# A nanobody against the helices of an LprI-domain protein

The starting design is a nanobody whose three CDR loops rest on a helical surface of its target, a lysozyme inhibitor LprI N-terminal domain-containing protein from Limnohabitans.

Target sequence: MKRCALAALTALSTTWLCAQSLVGEPEFIRLQREAVASQRAEVMAVYQEEAKACWQKFAVNACLSNARKTRRAALEPLRQQDLLLNAQERQWRTEQRDLRLQGKQTGQPNPP

Starting nanobody: EVQLVESGGGLVQAGGSLRLSCVASGIDIKYFKIAWYRQPPGNERDWVATISSRSTNYADSVKGRFTVSRDNAKNTLYLQMNSLEPEDTATYYCWDGVFNIWGQGTLVTVSS

In silico complex, binder last:
């Protein structure tokens, strides 16, 4: 059906396809990285608008300093999410390697 | 760290109105995209609406009847639901796609 329960679609409609992958799988990680990148772009766009508006103010430097501070605060959770996704990707690669080694030892086909 | 908490659900007659709230912590809704989803009893979650820093988008089934807004000072997102129909009966969730965080949900029941 057209319904998506997971992360992929925040109404950007860049992909109608929903992220029905389990956490840690490559497709889920790819979609989460796209969400982080899109959100980072949103933060930068808001900052640019705020910085542009600062030039209309008497206290331009104080205005810009505050805009940079709020931008930095908004970007920090995104950095932490990237670190989490990197860790999930490493864990997935380790699990896939272990499954392949088990398959070679037992003669069973590796999982897809 | 990042949390979303919904409230405002209840029982309402068809044709009525209800306003849901989603209180965010750990992220600044001024910058972050947040979506509303709903899960009708026995069904998958359906996308309802998304608000970002620059736009608001709605599913066709609710367009014209539902409105998303936010109060940045309270870090709270609202879903105003008007002209409610029995098919709007569902548990309503807010969701952040960057962190894949769901609220606990709030039940809306629309009686005929």

All structures and binding effects here are a prediction model's presumably sensible guesses, not measurements. Residues are numbered sequentially along each chain, without an antibody scheme.

In CDR1, Lys30 forms a salt bridge with target Glu50, Tyr31 and Phe32 lie against the helices, and Lys33 hydrogen-bonds to target Ser38 and Gln39. Ser53 in CDR2 bonds to target Glu42, while Val98, Phe99 and Asn100 provide packing from CDR3. Each candidate is made from, and compared with, the best design so far, called the parent.

## The loops around target Gln39, Glu42 and Gln81

What does Tyr31Leu/Ser53Lys do? It is predicted to be neutral, so the parent stays. Leu31 keeps target Val46 but gives up the ring's packing on Val43 and Ala74 and its hydrogen bond to Thr70. Lys53 trades bonds to target Glu42 for contact with Val46. The nanobody shifts, and new contacts, including a salt bridge from its Arg54 to target Glu49, may compensate.

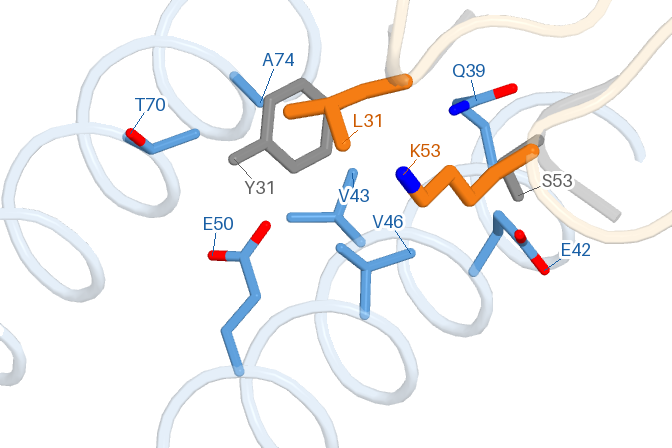
Tyr31Leu/Ser53Lys, with old side chains gray, new ones orange, and target residues including Glu42, Val46 and Thr70 blue. These views use one predicted model apiece and draw its polar contacts as dashes; only those that persist from model to model count as bonds in the text.

How does Ser52Met/Val98Pro/Phe99Leu fare? These mutations are predicted to be tolerated, but are not carried forward. Pro98 still meets target Ala35 and Gln39, though it loses Val36 and a backbone bond to Gln81. Leu99 preserves the packing against target Pro77 and Gln81, and Met52 in CDR2 only grazes the target. Much of the nonpolar contact survives, which may be enough.

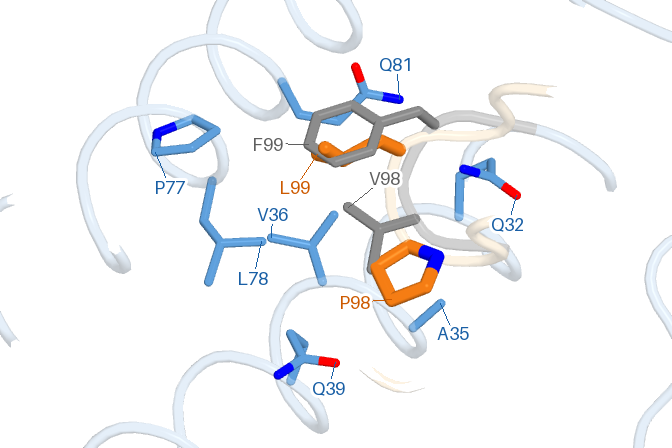
Val98Pro/Phe99Leu beside target Ala35, Val36, Pro77 and Gln81.

What follows from Thr50Ile/Phe99Ile? The result is a predicted loss. Ile99 keeps phenylalanine's partners, and Ile50 in CDR2 reaches target Trp16. However, the binder moves, and its Tyr31 and Lys33 lose hydrogen bonds to target Thr70 and Ser38, perhaps outweighing the added packing.

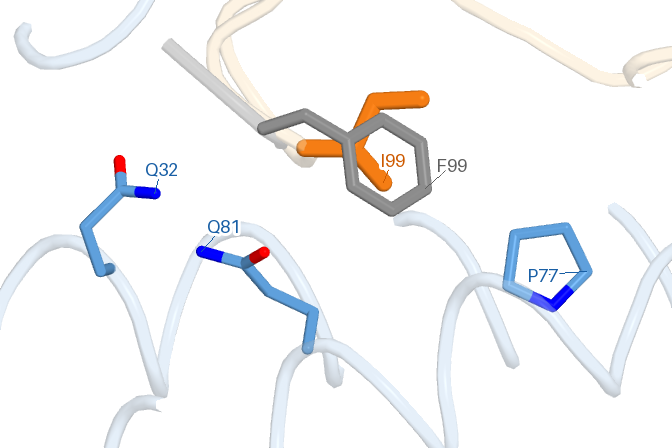
Phe99Ile near target Gln32, Pro77 and Gln81.

How does Thr50Glu/Val98Ile compare with the parent? It is a poorer predicted binder. The new glutamate finds no stable partner, and Ile98 reproduces valine's contacts. Apart from a shift that separates binder Lys33 from target Ser38, the contacts explain little.

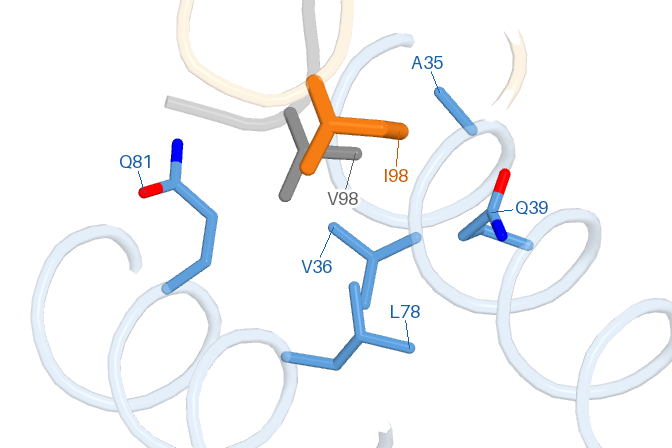
Val98Ile among target Ala35, Val36, Gln39 and Gln81.

What about Thr50Tyr/Ser52His/Val98His? This candidate is predicted to be severely damaging, and it cannot be placed reliably on the target. The two CDR2 positions had little contact, whereas Val98 sat against target Ala35 and Val36. A larger, polar ring may suit that nonpolar spot badly, though its effect is not isolated.

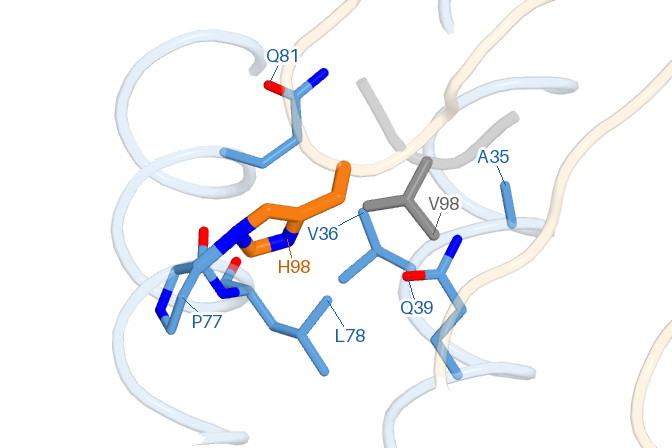
Val98His with target Ala35, Val36, Gln39 and Leu78.

What happens with Phe32Pro/Lys33Pro/Ser52Ala? A large predicted loss follows, with no dependable binding arrangement. In the parent, Phe32 lies against target Gln39 and Leu78, and Lys33 supplies hydrogen bonds. Proline restricts the backbone and lacks an amide hydrogen, so two in a row could distort CDR1.

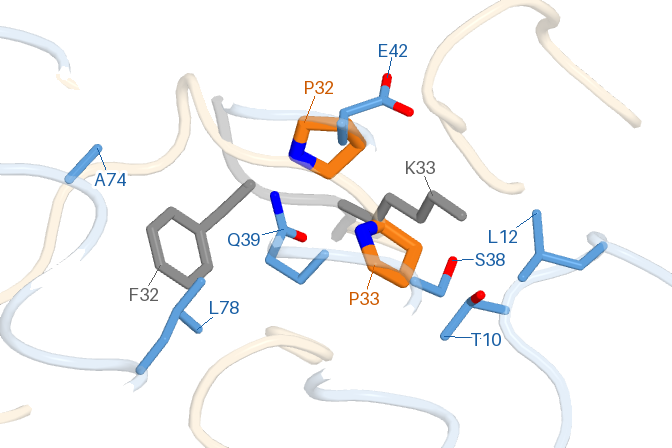
Phe32Pro/Lys33Pro laid onto the parent's pose, near target Ser38, Gln39 and Leu78.

Does Gly26Asp/Arg54Asn/Phe99Ser change the prediction? It is predicted to be strongly deleterious, leaving the binder's position uncertain. Gly26 in CDR1 and Arg54 in CDR2 only brushed the target, while Phe99 covered target Pro77 and Gln81. Small, polar serine probably cannot replace that surface, although the other mutations may contribute.

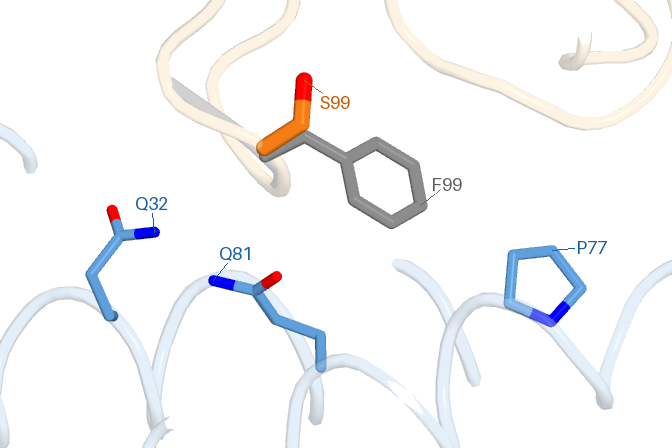
Phe99Ser opposite target Pro77 and Gln81.

Where does Tyr31Ser/Ser53Gly/Asn100Gly lead? It gives a much poorer predicted binder with no trustworthy placement. Every loop loses a contacting side chain: the ring against target Val43, Val46 and Ala74, the hydroxyl at target Glu42, and the amide beside target Phe28. The cost may be cumulative.

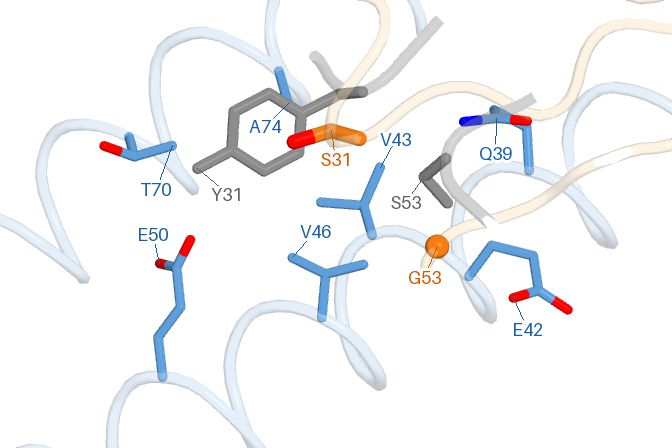
Tyr31Ser/Ser53Gly facing target Glu42, Val43, Val46 and Ala74.

And Tyr31Asn/Arg54Lys/Val98Ile? The predicted loss is large, and the complex is too uncertain to read. The mutations at binder positions 54 and 98 are conservative, so suspicion falls on Asn31, which is short and polar for tyrosine's largely nonpolar site. Still, Ile98 also appears in an earlier loss.

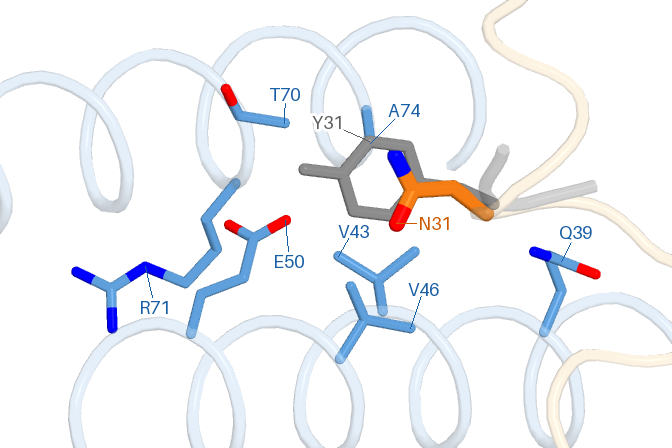
Tyr31Asn near target Val43, Val46, Thr70 and Ala74.

## CDR1 and CDR2 at target Ala74 and Glu42

What is the effect of Phe32Tyr/Ser53Ala? The pair is predicted to be advantageous, and this candidate becomes the parent. Tyr32 retains the ring's packing on target Gln39 and Leu78, and its hydroxyl bonds to the backbone of target Ala74. Ala53 replaces a side-chain bond to target Glu42 with packing but keeps the backbone bond. As the binder resettles, its Ser52 and Arg54 also bond to that glutamate. Either mutation, or both, could account for the gain.

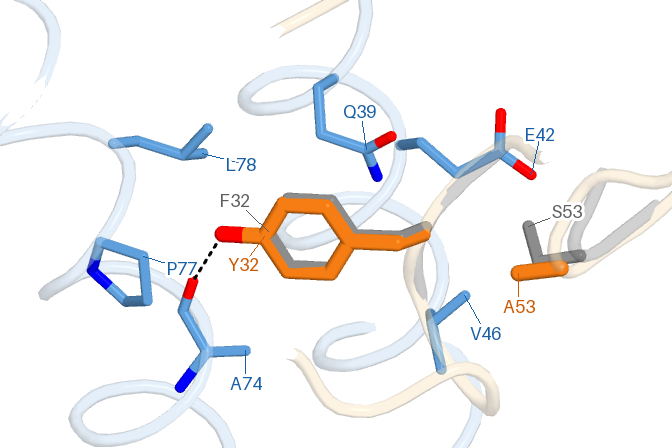
Phe32Tyr/Ser53Ala with target Gln39, Glu42, Ala74 and Leu78.

How does this parent respond to Tyr31Arg/Tyr32Ser/Ser52Thr? The combination is predicted to be highly damaging, and no convincing complex emerges. Both neighbouring CDR1 rings disappear, which probably strips away much of the packing on the target's helices. Thr52 also alters a hydrogen-bonding partner of target Glu42.

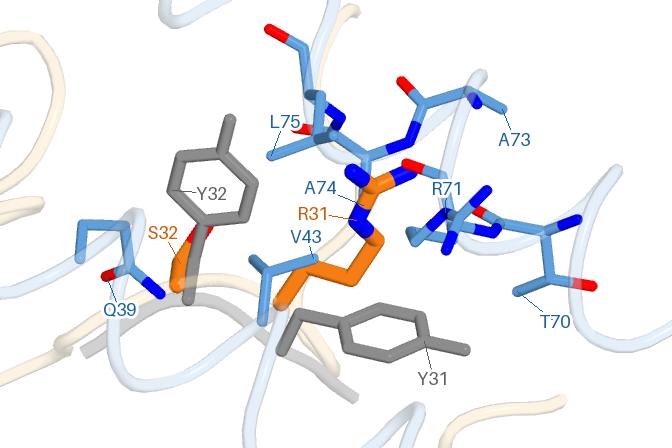
Tyr31Arg/Tyr32Ser laid onto the parent's pose, beside target Gln39, Val43 and Ala74.

What comes of Lys30Arg/Lys33Arg/Phe99Leu? It is predicted to be deleterious. Arg30 preserves the salt bridge to target Glu50, Leu99 keeps its packing, and Arg33 adds a bond to target Ser38 and a salt bridge to Glu42. Yet the pose changes, and binder Ser52 and Arg54 release that same glutamate. Arginine may compete with CDR2, so a new salt bridge need not bring a net gain.

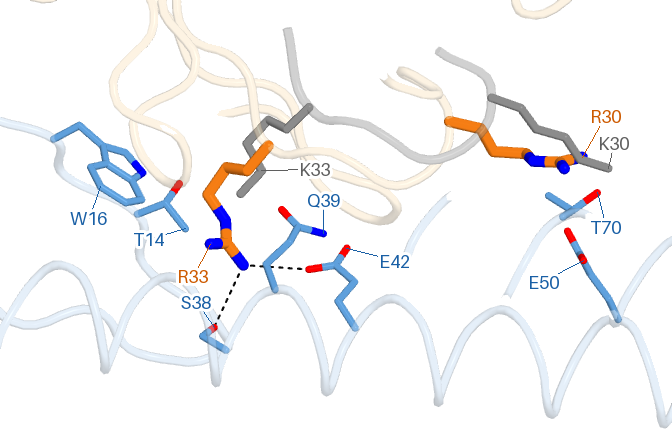
Lys30Arg/Lys33Arg near target Ser38, Glu42 and Glu50.

How does Lys33Asn/Ser52Met/Val98Ser turn out? It is a far poorer predicted binder, without a reliable fit. Ser98 reduces the nonpolar surface offered to target Ala35, Val36 and Leu78, and Asn33 removes a positive charge. Met52, tolerated earlier, now replaces a serine bonded to target Glu42. Any of these could matter.

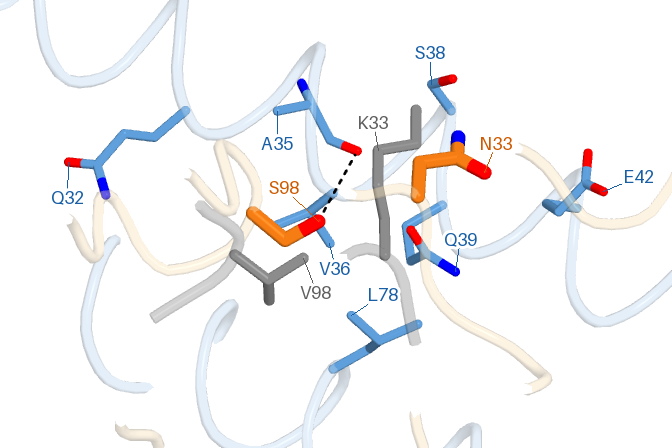
Lys33Asn/Val98Ser with target Ala35, Val36, Ser38 and Gln39.

## The loops along target Ser38 to Val43

What does Tyr31His/Ser52Gly/Asn100Arg bring? It brings a predicted gain, and all three mutations pass into the new parent. His31 rests on target Thr70 and Ala74, leaving Gln39, Val43 and Val46. Gly52 gives up the bond to target Glu42, and Arg100 loses touch with target Phe28. In the shifted complex, binder Tyr32 gains packing on target Val43 and Ala74, and binder Lys33 on target Glu42, while binder Arg54 and Val98 lose backbone bonds. Better seating of CDR1 is plausible, but the contacts do not clearly explain the gain.

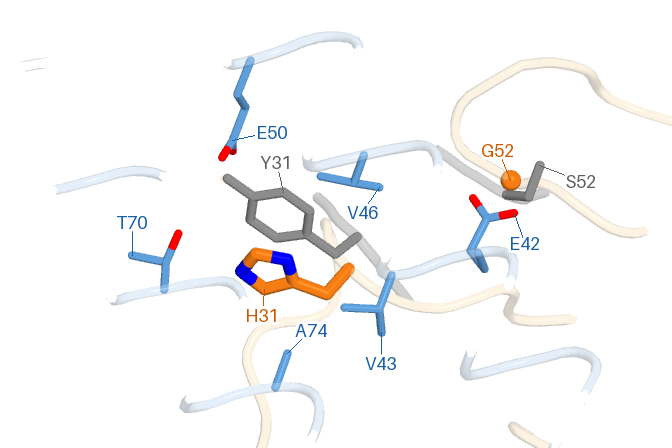
Tyr31His/Ser52Gly, with the old binder laid onto the new pose, near target Glu42, Val43, Thr70 and Ala74.

What happens with Tyr32Phe/Lys33His/Ile101Asn? The set is predicted to be damaging. Phe32 keeps the packing but cannot bond to the backbone of target Ala74. His33 retains lysine's partners while probably carrying less charge near target Glu42, and CDR3 position 101 has no lasting contact before or after. The missing hydroxyl is a plausible cause, consistent with the earlier gain involving Tyr32, but it is not isolated.

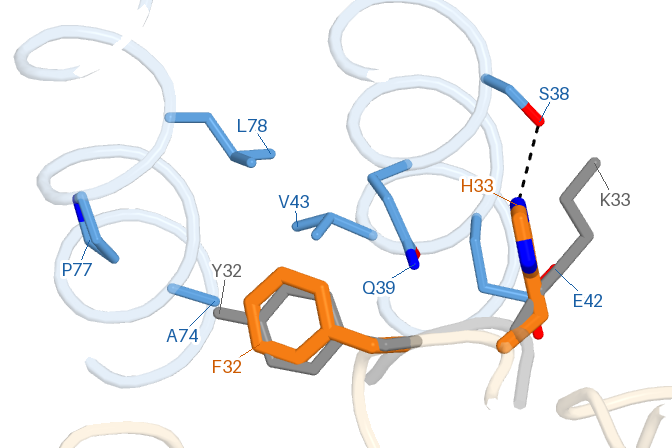
Tyr32Phe/Lys33His beside target Ser38, Gln39, Glu42 and Ala74.

How does Lys33His/Ala53Asn/Val98Met fare? A large predicted loss results, with the binder's placement unresolved. Ala53 lay against target Val46, and Val98 against target Ala35, Val36 and Gln81. Longer side chains may not fit this arrangement, although lysine at binder position 53 is tolerated in an earlier candidate, and His33 may share the blame.

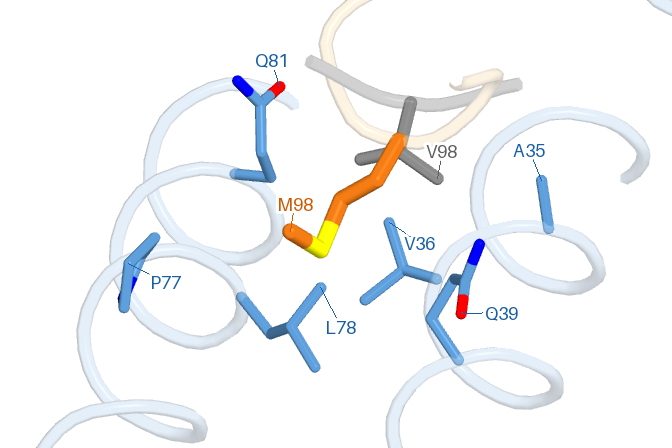
Val98Met laid onto the parent's pose, among target Ala35, Val36 and Gln81.

## The whole interface

The best design carries Tyr31His/Phe32Tyr/Ser52Gly/Ser53Ala/Asn100Arg. It is a far better predicted binder than the start, and its interface is modelled with moderate confidence.

Final nanobody: EVQLVESGGGLVQAGGSLRLSCVASGIDIKHYKIAWYRQPPGNERDWVATIGARSTNYADSVKGRFTVSRDNAKNTLYLQMNSLEPEDTATYYCWDGVFRIWGQGTLVTVSS

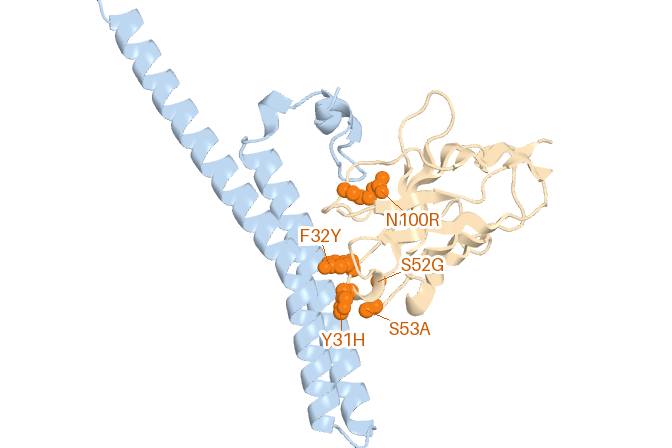
The final complex, with the target pale blue, the binder pale orange, and side chains that differ from the start as orange spheres.

Because every candidate combines mutations, preferences at single positions are inferences. In CDR1, the predictions favor a tyrosine at 32 that covers target Gln39, Val43 and Leu78 while bonding to the Ala74 backbone. They also favor histidine or tyrosine at 31, with leucine tolerated, a positive charge at 30 facing target Glu50, and lysine at 33, where every replacement accompanies a predicted loss.

In CDR2, they favor small Gly52 and Ala53, with a backbone bond to target Glu42. In CDR3, they favor compact, nonpolar Val98 against target Ala35 and Val36, and hydrophobic Phe99 over target Pro77 and Leu78. They disfavor consecutive prolines in CDR1, small polar residues in place of the packing side chains at binder positions 31, 32, 98 and 99, and side chains larger than valine at 98.